# Fitting a helical minibinder to S23 ribosomal protein

A phenylalanine stands out from one helix of the target, S23 ribosomal protein from Bacteroidota, amid nonpolar side chains bordered by arginines and lysines. A 65-residue minibinder meets this surface with its first and fourth helices and a loop.

Target: MFLQLNHQQFDIYKVSRVFVKECYKATSSFPPEEKFTLTQQIRRAAFSVFLNIAEGFSRKSSIERKRFFEISRGSLNEIDAALDVAADLGYCQKERLSELGTYALRTYQMLSKLISS

Starting binder: MAPAILAFREIVERAADSEDQKERLFEAAEDIEEKYPDELAAGDEEAILKAIDDMLDATEEILNN

All structures and mutation effects here come from computational prediction, not measurement. Each variant is made from the template, meaning the best design so far.

## Helix 4 and the start of helix 1

With binder leucine 56 to glutamate, predicted affinity falls relative to the template. Leu56 lies against the target's Arg17, Val20, Phe47 and Phe50. Glutamate, in a different pose, forms a salt bridge with target Arg17, hydrogen-bonds to Tyr13 and touches Ala54. These polar gains probably cannot repay the lost hydrophobic packing.

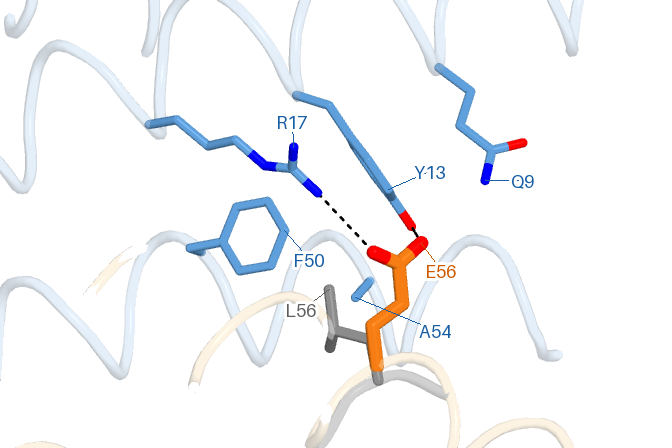
Leucine 56 (gray) to glutamate (orange), with the old binder laid onto the new pose and target Tyr13, Arg17, Phe50 and Ala54 in blue. In every panel, a dashed line is a polar contact in that particular model; only those that persist from model to model count as bonds in the text.

Modelled binding is sharply reduced after three binder mutations together: phenylalanine 8 to isoleucine, alanine 16 to tyrosine and leucine 49 to glutamine. In the template, Phe8 meets target Phe47, Ala16 grazes target Leu51 and Glu55, and Leu49 rests on target Lys21 and Lys25. The variant cannot be placed reliably, and no single mutation can be blamed.

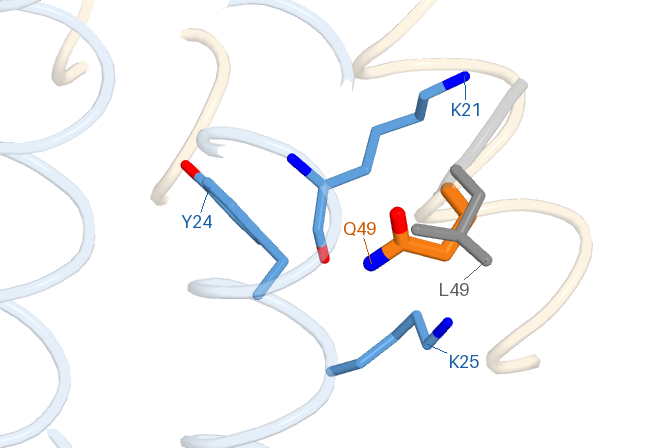
Leucine 49 to glutamine, overlaid on the earlier pose beside target Lys21, Tyr24 and Lys25.

The binder's proline 3 to isoleucine variant is dropped, as it is predicted to bind worse. Pro3 touches target Lys35, while the variant has no dependable pose to compare. Proline often suits a helix's first turn, so its backbone constraint may matter.

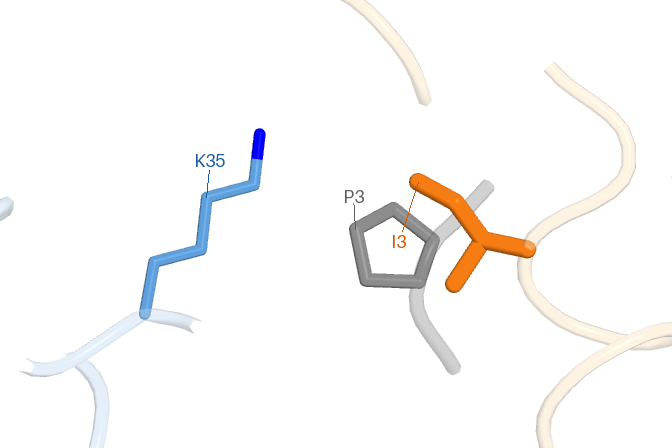
Proline 3 to isoleucine, overlaid on the earlier pose near target Lys35.

Binder aspartate 57 to tyrosine is computed to be binding-neutral. The salt bridge to target Arg17 disappears, the pose changes, and tyrosine finds no lasting partner. That bridge may be dispensable because the binder's Asp53 and Glu60 also pair with this arginine in the template.

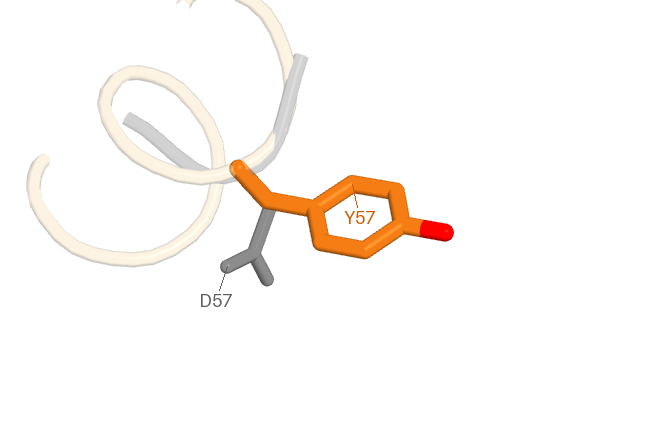
Aspartate 57 to tyrosine, with the old binder laid onto the new pose and no target residue near enough to draw.

For binder leucine 56 to isoleucine, expected affinity falls. Leucine's seat on target Val20, Phe47 and Phe50 gives way to an uncertain pose. Since both glutamate and isoleucine lose here, the site seems to ask for leucine's shape as well as its hydrophobicity. The starting design remains the template.

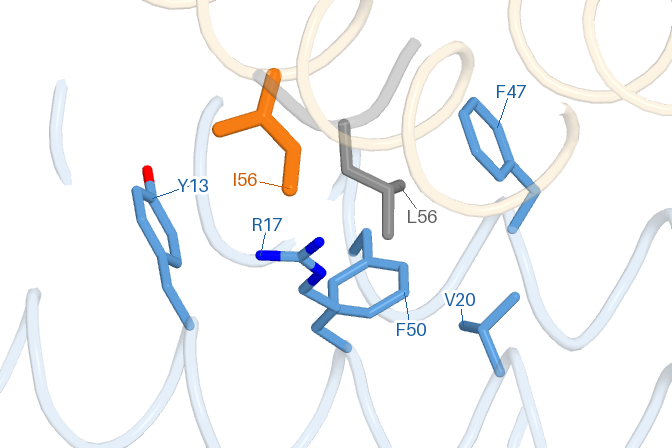
Leucine 56 to isoleucine among target Arg17, Val20, Phe47 and Phe50.

## The loop and the aromatic patch

Predicted binding improves greatly after binder aspartate 17 to leucine, and this becomes the template. Aspartate pairs with target Arg59, whereas leucine leans on target Glu55. Backbone hydrogen bonds appear from binder Ala16 to target Arg59 and from binder Pro3 to target Gln40, and binder Ala7 reaches target Phe47, though helix 4 loses contacts at Glu60 and Asn64. Removing a negative charge near Glu55 plausibly outweighs the lost salt bridge.

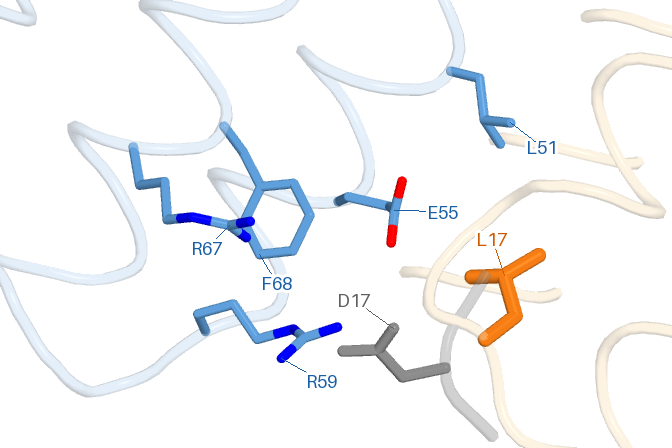
Aspartate 17 to leucine near target Leu51, Glu55, Arg59 and Phe68.

The variant combining binder isoleucine 48 to glutamate, leucine 49 to phenylalanine and threonine 59 to serine is dropped, with far weaker predicted binding. Glu48 only brushes target Tyr24, where isoleucine sat firmly. Phe49 still touches target Lys25, and Ser59 keeps target Phe50 but lets go of Leu51. Thinner nonpolar packing is a likely cause, though the mutations cannot be separated.

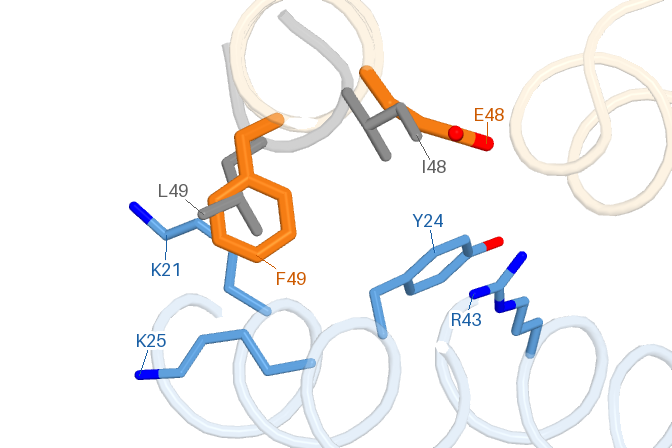
Leucine 49 to phenylalanine and isoleucine 48 to glutamate, with target Lys21, Tyr24, Lys25 and Arg43.

Binder leucine 17 to arginine is a large loss for modelled binding. Arginine keeps the contact with target Glu55, adds a salt bridge to it and reaches Leu51. However, binder Pro3 loses its bond to target Gln40, and binder Ala16 leaves target Phe68. Charge of either sign appears to suit this position poorly, even when it has a partner.

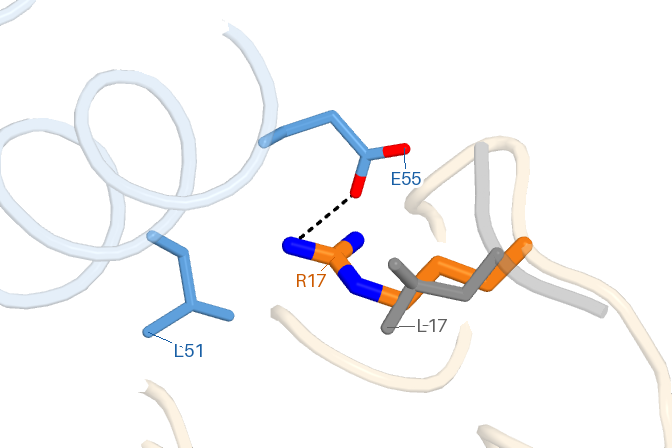
Leucine 17 to arginine beside target Leu51 and Glu55.

With binder alanine 4 to valine, computed affinity stays level, so the template keeps alanine. Valine retains target Tyr24 and adds Phe47, while binder Ala7 slips off target Arg44. The gains and losses may simply cancel.

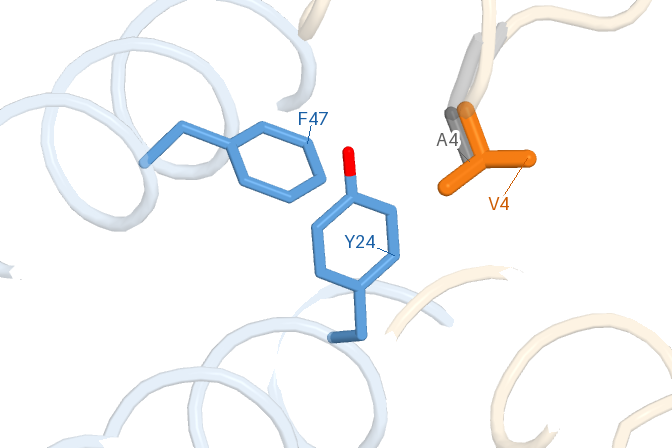
Alanine 4 to valine with target Tyr24 and Phe47.

Expected binding is much reduced after binder methionine 55 to lysine. Methionine lies on target Phe47, but lysine makes no consistent contact, and the bond from binder Pro3 to target Gln40 also goes. Both side chains are long and flexible, so the likely problem is the cost of burying lysine's charge.

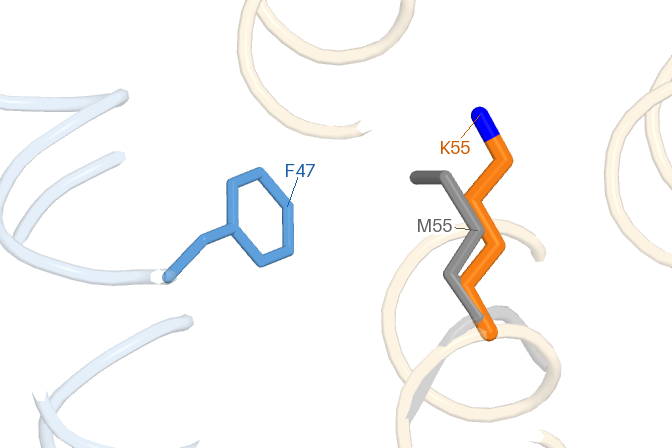
Methionine 55 to lysine next to target Phe47.

The binder's leucine 17 to tyrosine variant is set aside, being predicted to bind far worse. Tyrosine still touches target Glu55 and adds a hydrogen bond to the backbone of Leu51, while binder Leu63 loses Glu55. These contacts hardly explain so large a drop, though a rigid ring may fit the loop poorly.

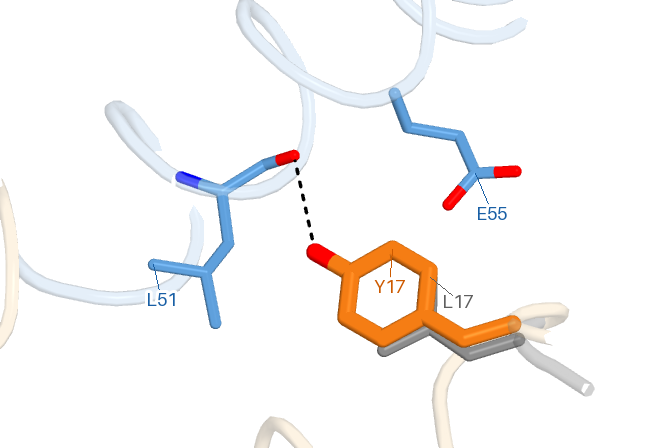
Leucine 17 to tyrosine beside target Leu51 and Glu55.

Together, binder alanine 4 to valine, leucine 17 to methionine and isoleucine 48 to valine are a predicted gain for binding, and all three enter the template. Position 4 moves from target Tyr24 to Phe47, position 17 moves from target Glu55 to Leu51, and position 48 keeps target Tyr24. Binder Glu45 and Ile52 pick up target Lys25 and Lys21, respectively, although the loop's hydrogen bond to target Arg59 is lost. Methionine against leucine is a sensible hydrophobic match, and Val4 alone was neutral, but the credit belongs to the set.

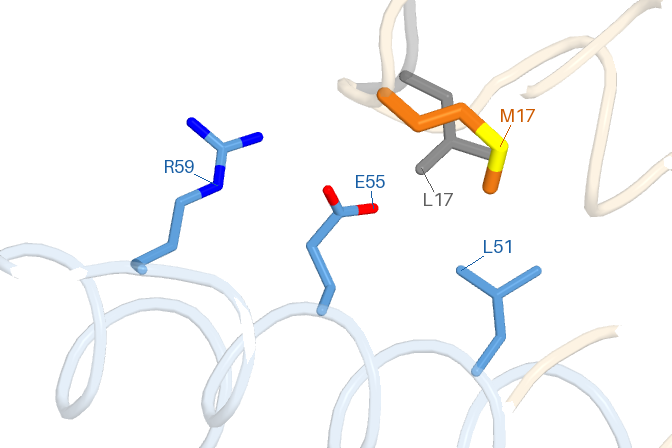
Leucine 17 to methionine with target Leu51, Glu55 and Arg59.

## Charged partners along helix 4

For binder leucine 63 to arginine, predicted affinity falls. Arginine keeps leucine's contact with target Ala54 and adds a salt bridge to Glu55 and a hydrogen bond to Ser58. It also comes close to target Arg59, so repulsion and the cost of shedding water may outweigh the new bonds.

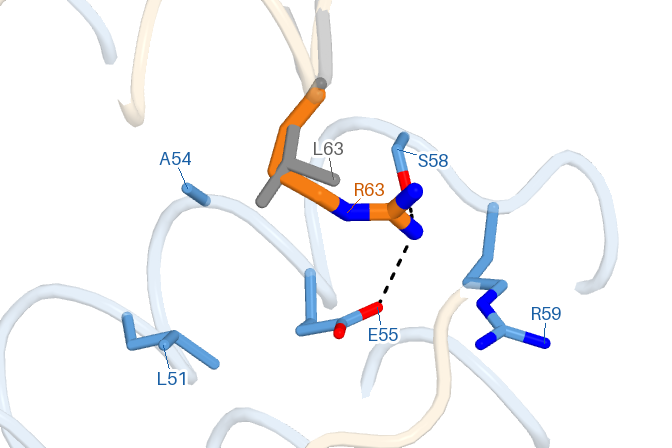
Leucine 63 to arginine among target Ala54, Glu55, Ser58 and Arg59.

Modelled binding is essentially unchanged after binder aspartate 53 to glutamate, and aspartate stays. Both acids form salt bridges with target Arg17 and Lys21, though glutamate gives up a backbone hydrogen bond to the former and packing against the latter. Charge seems to count for more than length here.

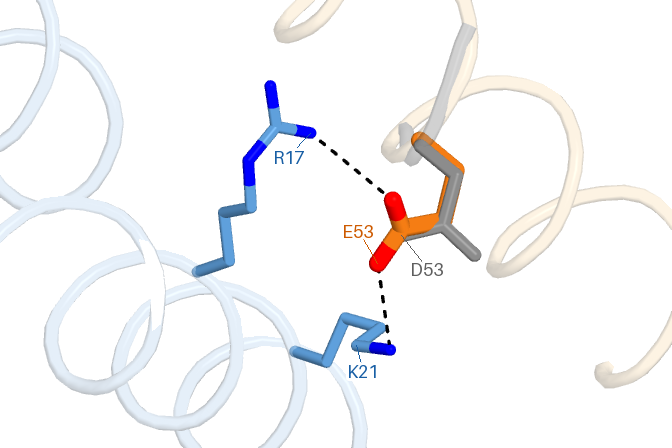
Aspartate 53 to glutamate with target Arg17 and Lys21.

## Helix 1 into the loop

The binder's isoleucine 11 to glycine variant is kept as the template, since it is predicted to bind better. Isoleucine contacts target Arg44, Phe47, Ser48 and Leu51, while glycine scarcely reaches the surface. Binder Val12 and Thr59 now meet target Leu51 in place of binder Met17. Binder Arg14 settles against target Arg44, which loses its salt bridge to binder Glu10. Glycine usually destabilizes a helix, but removing bulk here may let its neighbors sit closer.

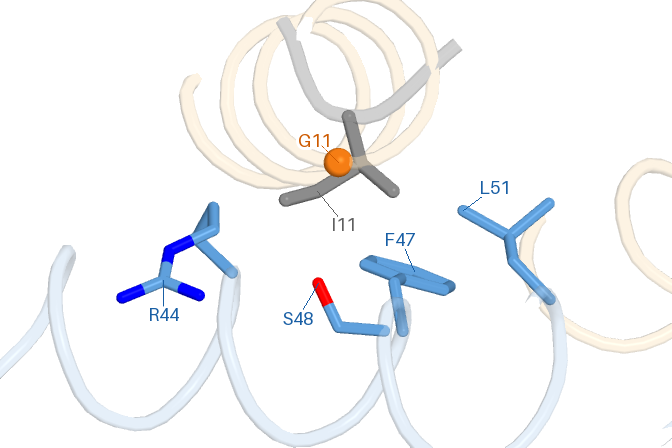
Isoleucine 11 to glycine facing target Arg44, Phe47, Ser48 and Leu51.

Binder alanine 16 to isoleucine is neutral for predicted binding and is not carried forward. Either side chain rests on target Phe68, and the extra carbons find no new partner.

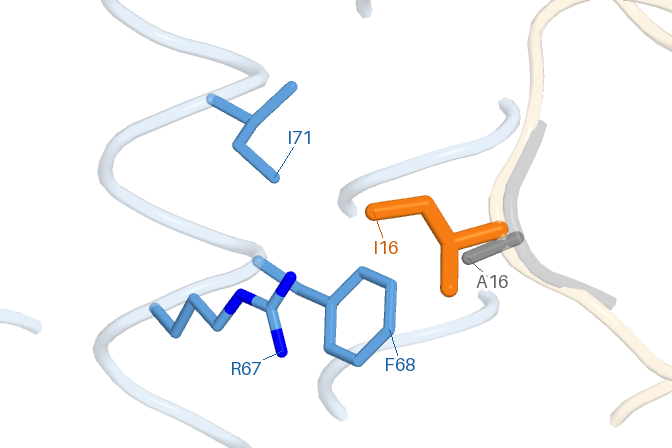
Alanine 16 to isoleucine near target Arg67, Phe68 and Ile71.

## The whole interface

The best design carries Val4, Gly11, Met17 and Val48. It has a confidently modelled interface and is predicted to bind far better than the start.

Final binder: MAPVILAFREGVERAAMSEDQKERLFEAAEDIEEKYPDELAAGDEEAVLKAIDDMLDATEEILNN

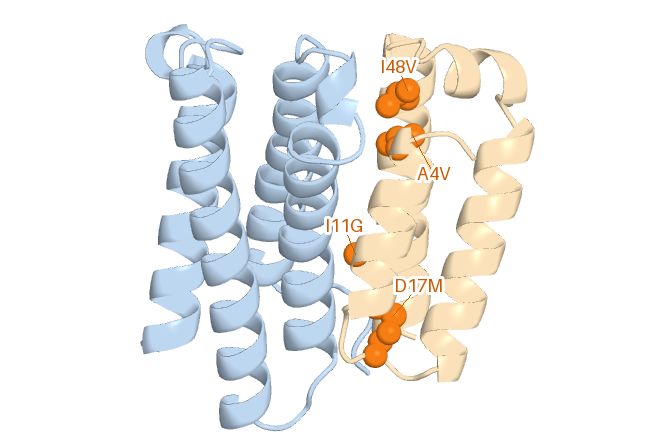
The final complex, with the target pale blue, the binder pale orange and side chains that differ from the start as orange spheres.

The predictions favor nonpolar cover over target Phe47 and its neighbors Tyr24, Phe50 and Leu51. Binder Met55 and Leu56 have the most direct support, with Phe8, Val48, Leu49, Ile52 and Thr59 completing the modelled packing. Binder acids at 53 and 60 face target Arg17; either acid serves at 53, and the one at 57 looks optional.

Elsewhere on the binder, they favor proline at 3, glycine over isoleucine at 11, and a nonpolar, nonaromatic side chain such as leucine or methionine at 17. Extra bulk at 4 or 16 does little by itself. They disfavor isoleucine at 56, tyrosine at 17, and the charged residues tried at 17, 55, 56 and 63, even where a salt bridge forms.